Client: What chemical problem does this site on gamma-aminobutyric acid receptor-associated protein (GABARAP) pose for an antibody?

Consultant: It sets greasy patches among lysines, arginines and acidic residues, so a binder must cover nonpolar surface while accommodating the charges around it. All structures and binding effects here are computed, not measured.

Client: The target sequence is: MKFVYKEEHPFEKRRSEGEKIRKKYPDRVPVIVEKAPKARIGDLDKKKYLVPSDLTVGQFYFLIRKRIHLRAEDALFFFVNNVIPPTSATMGQLYQEHHEEDFFLYIAYSDESVYGL

The starting antibody Fv is: VH: QVQLVQSGAEVKKPGASVKVSCKASGYFFGLYAISWVRQAPGQGIEWMGWIDPASGHTNYAQKVQGRVTMTTDRSTSTAYMDLRSLRSDDTAVYYCARAEPEMIGFKVVDFGLDVWGQGTTVTVSS VL: DVVMTQSPLSLPVTLGQPASISCRSSQSLVDSDGINYLNWFQQRPGQSPRRLIYKASNRASGVPDRFSGSGSGTDFTLKISRVEAEDVGFYYCMQNFDEPPTFGGGTKVEIK

Backbone model:
Amino acid sequence: MKFVYKEEHPFEKRRSEGEKIRKKYPDRVPVIVEKAPKARIGDLDKKKYLVPSDLTVGQFYFLIRKRIHLRAEDALFFFVNNVIPPTSATMGQLYQEHHEEDFFLYIAYSDESVYGL
Amino acid sequence: QVQLVQSGAEVKKPGASVKVSCKASGYFFGLYAISWVRQAPGQGIEWMGWIDPASGHTNYAQKVQGRVTMTTDRSTSTAYMDLRSLRSDDTAVYYCARAEPEMIGFKVVDFGLDVWGQGTTVTVSS
Amino acid sequence: DVVMTQSPLSLPVTLGQPASISCRSSQSLVDSDGINYLNWFQQRPGQSPRRLIYKASNRASGVPDRFSGSGSGTDFTLKISRVEAEDVGFYYCMQNFDEPPTFGGGTKVEIK
């Protein structure tokens, strides 16, 4: 998956930041959230999040819905490594399974259930 | 709606302690830090410190270091600020405000102050 | 600590006219992504502060569009395009770039 954050920040800088944040705040996980390509959905006002490990994916959906001003009927899907994560998972579980070598978890969001559509 | 509701006004004597509560509702409590600030009569706003409910991490302003303790109870979504050894110049309105953690490089700063409590007047007089 | 200096300290205004408040920081508040960590707060008489502007220029939810923020680095401005009676009170800038967070001394806006 393509992330603008990776294009704008060199790997060594991201890794140093992510590693230091995880060491200082072990009960939180650093997450990059970006709109999927071609998604017809609102933009986020912020892409870097430091969330509690025990926050569920469902609770994070609610946060993102509010930040992009979605109505109750509007669809929202998350993608982690091209897969939709289960809403009952915690952000800590997602981080453990899917964090990248720079110590960040990367999530794309879309109005479509298939990435890139 | 996001709300922060604080405990009622307090009148204290010098040397006493005060504990102000701040009950949060309408959001996942651990997601945001809680900052405490105060405003003496006719004065500007002074930051006192913050607490991260997810980690228990605190950071206190130098002026109150050693006299203040900030805690949270995640089961009740409540933050507390305990100020000890009160002096007359601690007379102020005390506010809690929630702060979204911001990652700036390799540091984290917790002070957006996007939602404020209604304030708690603490009067210290003999 | 980052020192925040507001001017003017007192700003008498005429209803319906524009108002402008300046805030200067002792160091740059911009990060490597070009984000300025500067906030503006309004405190009406007898009320708690509320956030008007975050990240120098973004209006907080529910804030009328007559309020706007601008500036970068060390110099920031809050503008009220047409002052209304409800705009009376104190205005504070605050930096959230470096620890500890610090406030300007405040600007009192009053109707003359």

Consultant: Numbering runs sequentially along each chain. Antibody residues carry VH or VL, and the rest are the target's. Each variant is built on and compared with the working design, the best so far.

Client: Is it true that VH D52Y + VH S55G would leave binding unaffected?

Consultant: No, predicted binding drops sharply. In CDR-H2, VH D52 forms a salt bridge with R28, while VH S55 only grazes D27. The variant has no reliable pose, but losing that charge pair is a plausible cause.

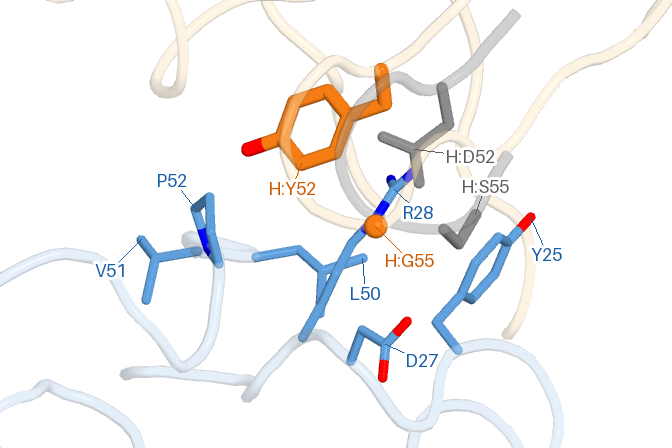
VH D52Y + VH S55G near D27 and R28, with old side chains gray, new ones orange and target residues blue. Each close-up shows one of several predicted models, with close polar atoms joined by dashes; the text goes by what most predictions agree on, which may be fewer bonds.

Client: Is VH F28N + VH G30F an improvement or a regression?

Consultant: A large predicted regression, with no dependable pose. In CDR-H1, VH F28 rests on P52, L55 and Q59, and the VH G30 backbone hydrogen-bonds to R28. Asparagine offers less nonpolar surface, and phenylalanine may crowd the glycine's place.

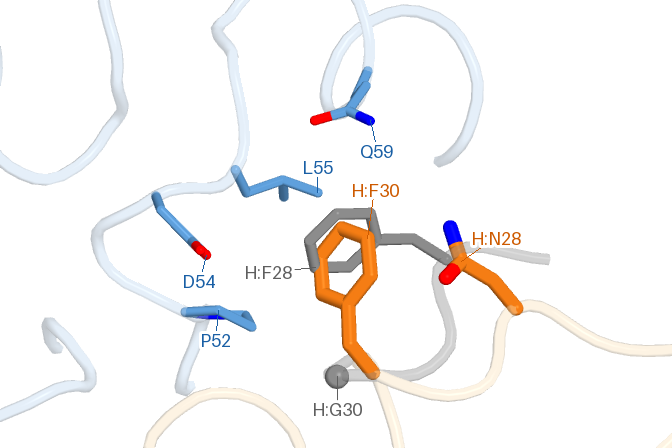
VH F28N + VH G30F near P52, L55 and Q59.

Client: Does VH D52G + VL D33E make a weaker or stronger partner?

Consultant: Far weaker, by prediction, and its placement is uncertain. Glycine removes the charge facing R28. VL D33, in CDR-L1, hydrogen-bonds to H9 near the like-charged E8, and a longer acid might aggravate that repulsion.

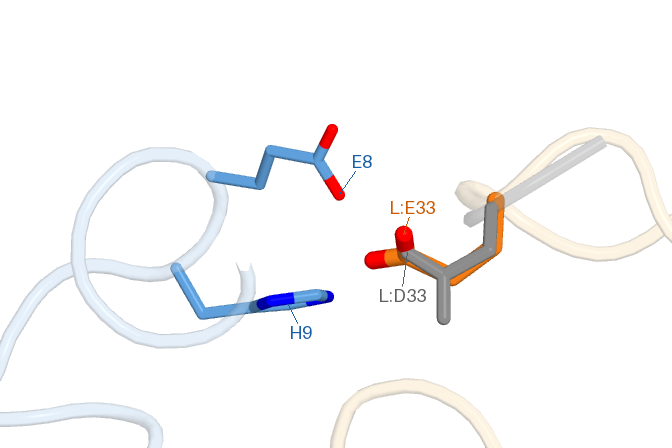
VL D33E near E8 and H9, with the variant laid onto the earlier pose.

Client: Would VH P101Q + VH V108W leave binding unchanged?

Consultant: No, computed binding falls steeply, and no convincing pose emerges. In CDR-H3, VH P101 touches L50 and bonds through its backbone to K46, while VH V108 nestles against I21, Y25 and L50. Glutamine may be too polar here, or tryptophan too large.

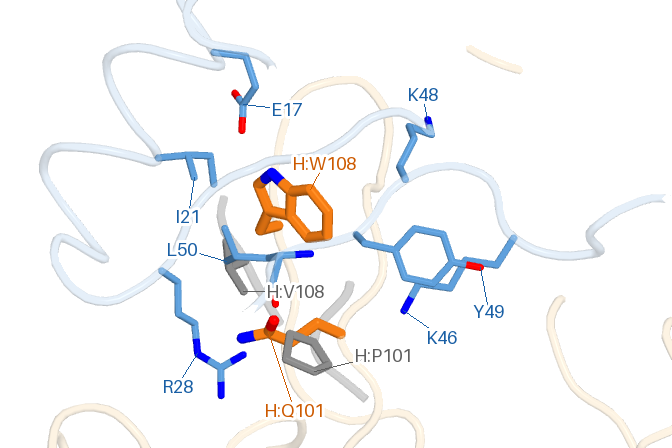
VH P101Q + VH V108W near I21, K46 and L50.

Client: Is VH H57V + VL S32D a step forward or back?

Consultant: Forward, in the predictions, so it becomes the working design. VH H57 hardly reaches K24 and Y25, whereas valine packs against Y25. At VL 32, a hydrogen bond to K13 becomes a salt bridge. Either could help, although VH V108 loses contact with I21.

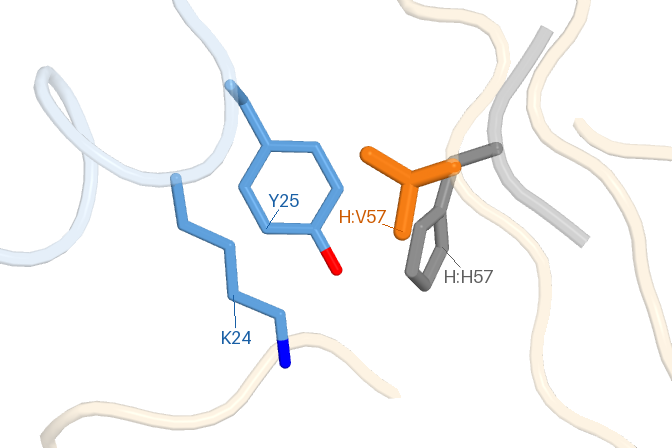
VH H57V beside K24 and Y25.

Client: Does VH D52I + VH E100F bind more weakly or more strongly?

Consultant: Much more weakly, the modelling suggests, with no trustworthy pose. VH D52 pairs with R28, and VH E100 with K46 and R67. Nonpolar replacements probably leave those positive charges uncompensated.

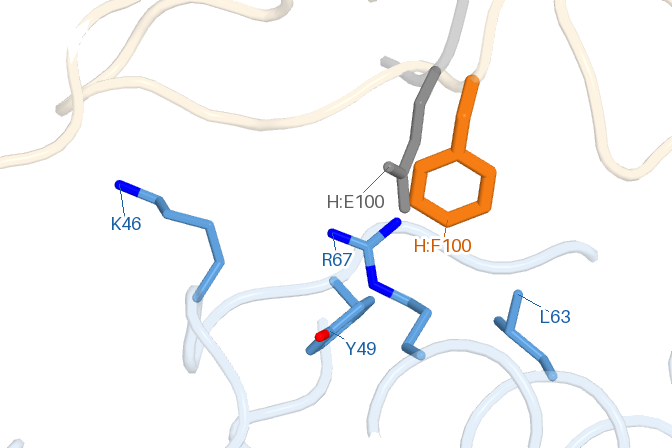
VH E100F near K46 and R67.

Client: Is it true that VH S55A + VH G105Y would make no difference?

Consultant: No, expected binding drops heavily, and the pose shifts. VH 55 moves from Y25 to D27. VH G105 only skims E17 and I21, whereas tyrosine lies against Y25 and L50. Despite new contacts elsewhere, VH M103 loses I21, P30 and L50, suggesting that the ring displaces a nonpolar anchor.

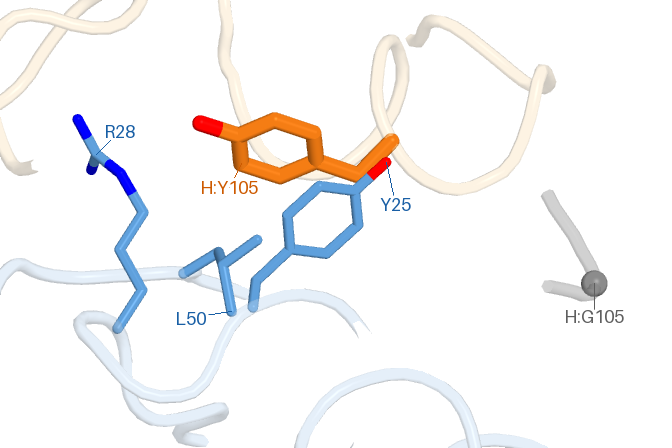
VH G105Y near Y25 and L50, with the old binder laid onto the new pose.

Client: Is VH F106E + VL I35D an improvement or a regression?

Consultant: A predicted improvement, and both mutations carry forward. VH F106 lies against S16, E17 and K20. Glutamate still touches the last two and adds a salt bridge to K20, which may suit this polar surface better. VH W50 loses Y25, and VL 35 makes no lasting contact either way.

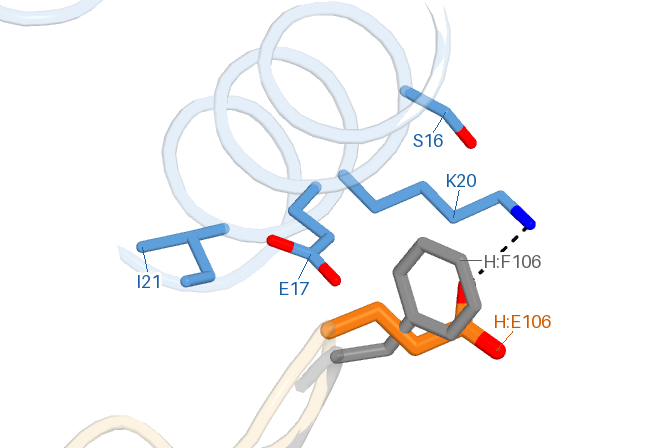
VH F106E near S16, E17 and K20.

Client: Is VH L31H + VH D52S a weaker or stronger partner?

Consultant: Far weaker, it appears from the modelling. Histidine keeps the leucine's contact with L63 and backbone bond to R28, but VH F28 loses P52. Serine hydrogen-bonds to R28 in place of the salt bridge, hinting that polarity cannot substitute for charge there.

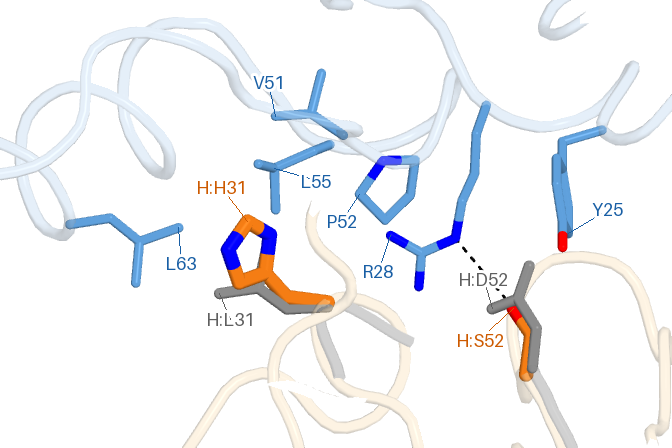
VH L31H + VH D52S near R28 and L63.

Client: Would binding be unaffected by VH A54K + VH E100D?

Consultant: No, it is predicted to fall greatly. Lysine keeps the alanine's contacts with R28 and P52, adding D27 and a salt bridge to the target's D54. Aspartate still pairs with K46 and R67. These contacts don't explain the loss.

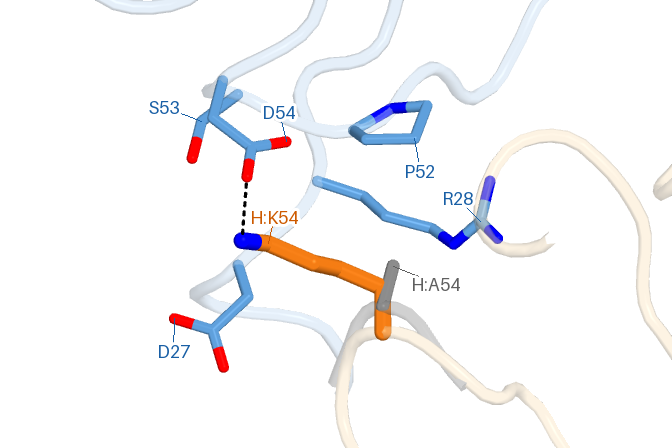
VH A54K near the target's D27, R28, P52 and D54.

Client: Is VH F28L + VH E106D a gain or a setback?

Consultant: Neither; it is predicted to perform on par, so the working design stays. Leucine retains Q59 but loses P52 and L55, while aspartate preserves the K20 salt bridge. Smaller side chains of similar chemistry seem tolerable here.

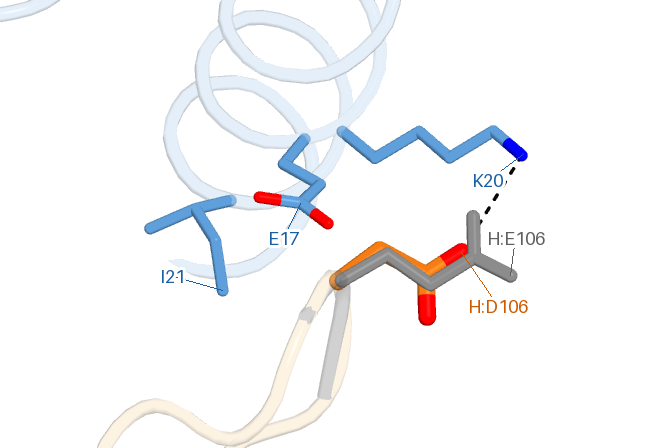
VH E106D near E17 and K20.

Client: Does VH P101I + VL P101A weaken or strengthen binding?

Consultant: It strengthens predicted binding and becomes the working design. VH P101 by now only brushes R28, K46 and L50, whereas isoleucine packs against R28 and L50, plausibly filling the space better. VL 101, in CDR-L3, has no persistent contact before or after. Elsewhere, VH W50 regains Y25 and VL D33 pairs with K48, though VH F28 loses Q59.

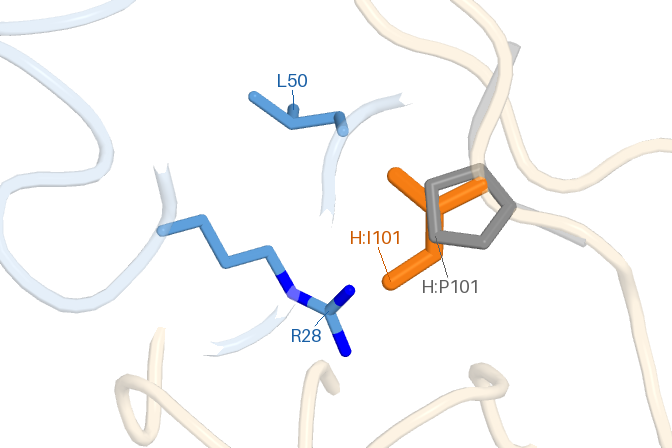
VH P101I against R28 and L50.

Client: Is it true that VH E102D + VL D32E would leave binding as it is?

Consultant: Yes, essentially, in the predictions, so neither is kept. VH 102 holds its salt bridge to K46 with less packing. VL 32 still pairs with K13 and gains a hydrogen bond to H9, but nears the like-charged E17, perhaps cancelling the benefit.

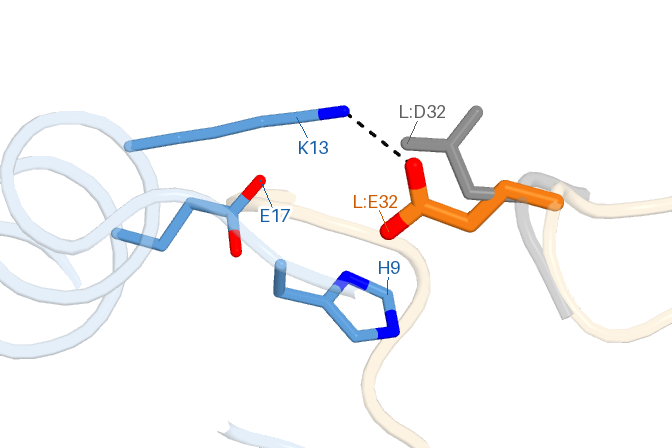
VL D32E near H9, K13 and E17.

Client: Is VH A54V + VL Y54L an improvement or a regression?

Consultant: Neither; computed binding is comparable, and the working design stands. Valine adds D27 to the contacts with R28 and P52, while leucine gives up the framework tyrosine's faint touch on D45. Nearby gains and losses may balance: VH L31, for example, gains L55 but loses its bond to R28.

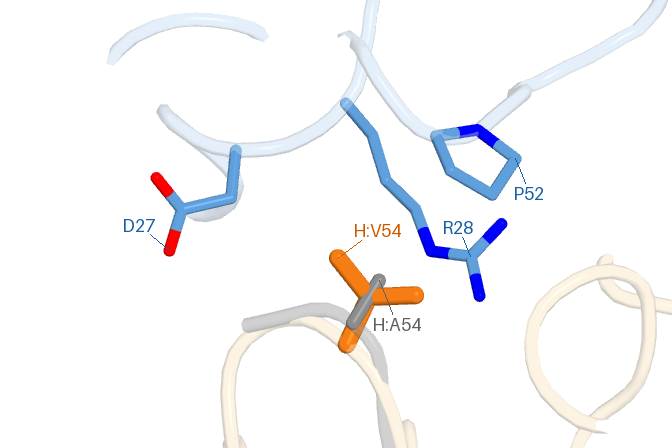
VH A54V near D27, R28 and P52.

Client: Is VH Y32F + VH I101V a weaker or stronger partner?

Consultant: Apparently neither, by prediction, so it is not adopted. Either ring at VH 32 scarcely meets R28, and valine covers R28 and L50 as isoleucine does. VH M103 loses its backbone bond to K48 without evident cost.

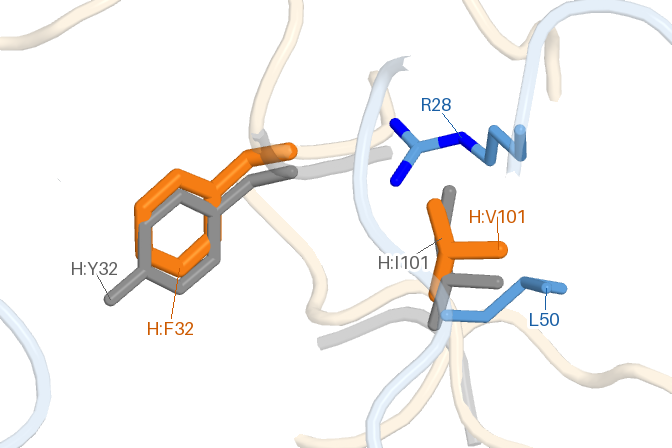
VH Y32F + VH I101V near R28 and L50.

Client: Which design is best overall?

Consultant: The one carrying VH H57V + VH P101I + VH F106E + VL S32D + VL I35D + VL P101A. It is predicted to bind far better than the start, with a confidently modelled interface.

Its sequence is: VH: QVQLVQSGAEVKKPGASVKVSCKASGYFFGLYAISWVRQAPGQGIEWMGWIDPASGVTNYAQKVQGRVTMTTDRSTSTAYMDLRSLRSDDTAVYYCARAEIEMIGEKVVDFGLDVWGQGTTVTVSS VL: DVVMTQSPLSLPVTLGQPASISCRSSQSLVDDDGDNYLNWFQQRPGQSPRRLIYKASNRASGVPDRFSGSGSGTDFTLKISRVEAEDVGFYYCMQNFDEPATFGGGTKVEIK

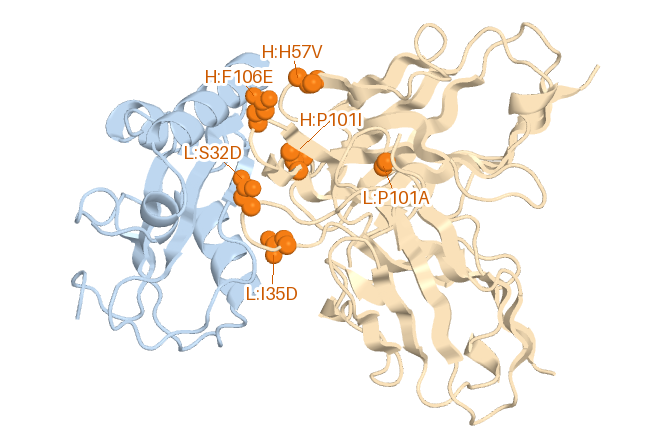
The final complex, with the target pale blue, the binder pale orange and side chains that differ from the start as orange spheres.

Client: What does this target want from a binder?

Consultant: The predictions favor nonpolar contacts ringed by acids, though paired mutations leave individual credit uncertain. VH M103 sits among I21, P30, L50 and F104, supported by VH V108, isoleucine or valine at VH 101, and VH W50 and VH V57 on Y25. VH F28 and VH L31 cover the patch around P52, L55 and L63.

The favored acids are VH D52 facing R28, VH E100 facing K46 and R67, VH 102 facing K46, VH 106 facing K20 and VL 32 facing K13. The last three accept aspartate or glutamate. Framework VH R74 supplies the opposite charge for the target's D54.

Above all, the predictions argue against removing the acid at VH 52, since every variant lacking it fares far worse. They also suggest avoiding large rings at VH 30, VH 105 and VH 108, and the pairing of VH A54K with VH E100D, whose extra salt bridge accompanies a steep predicted loss.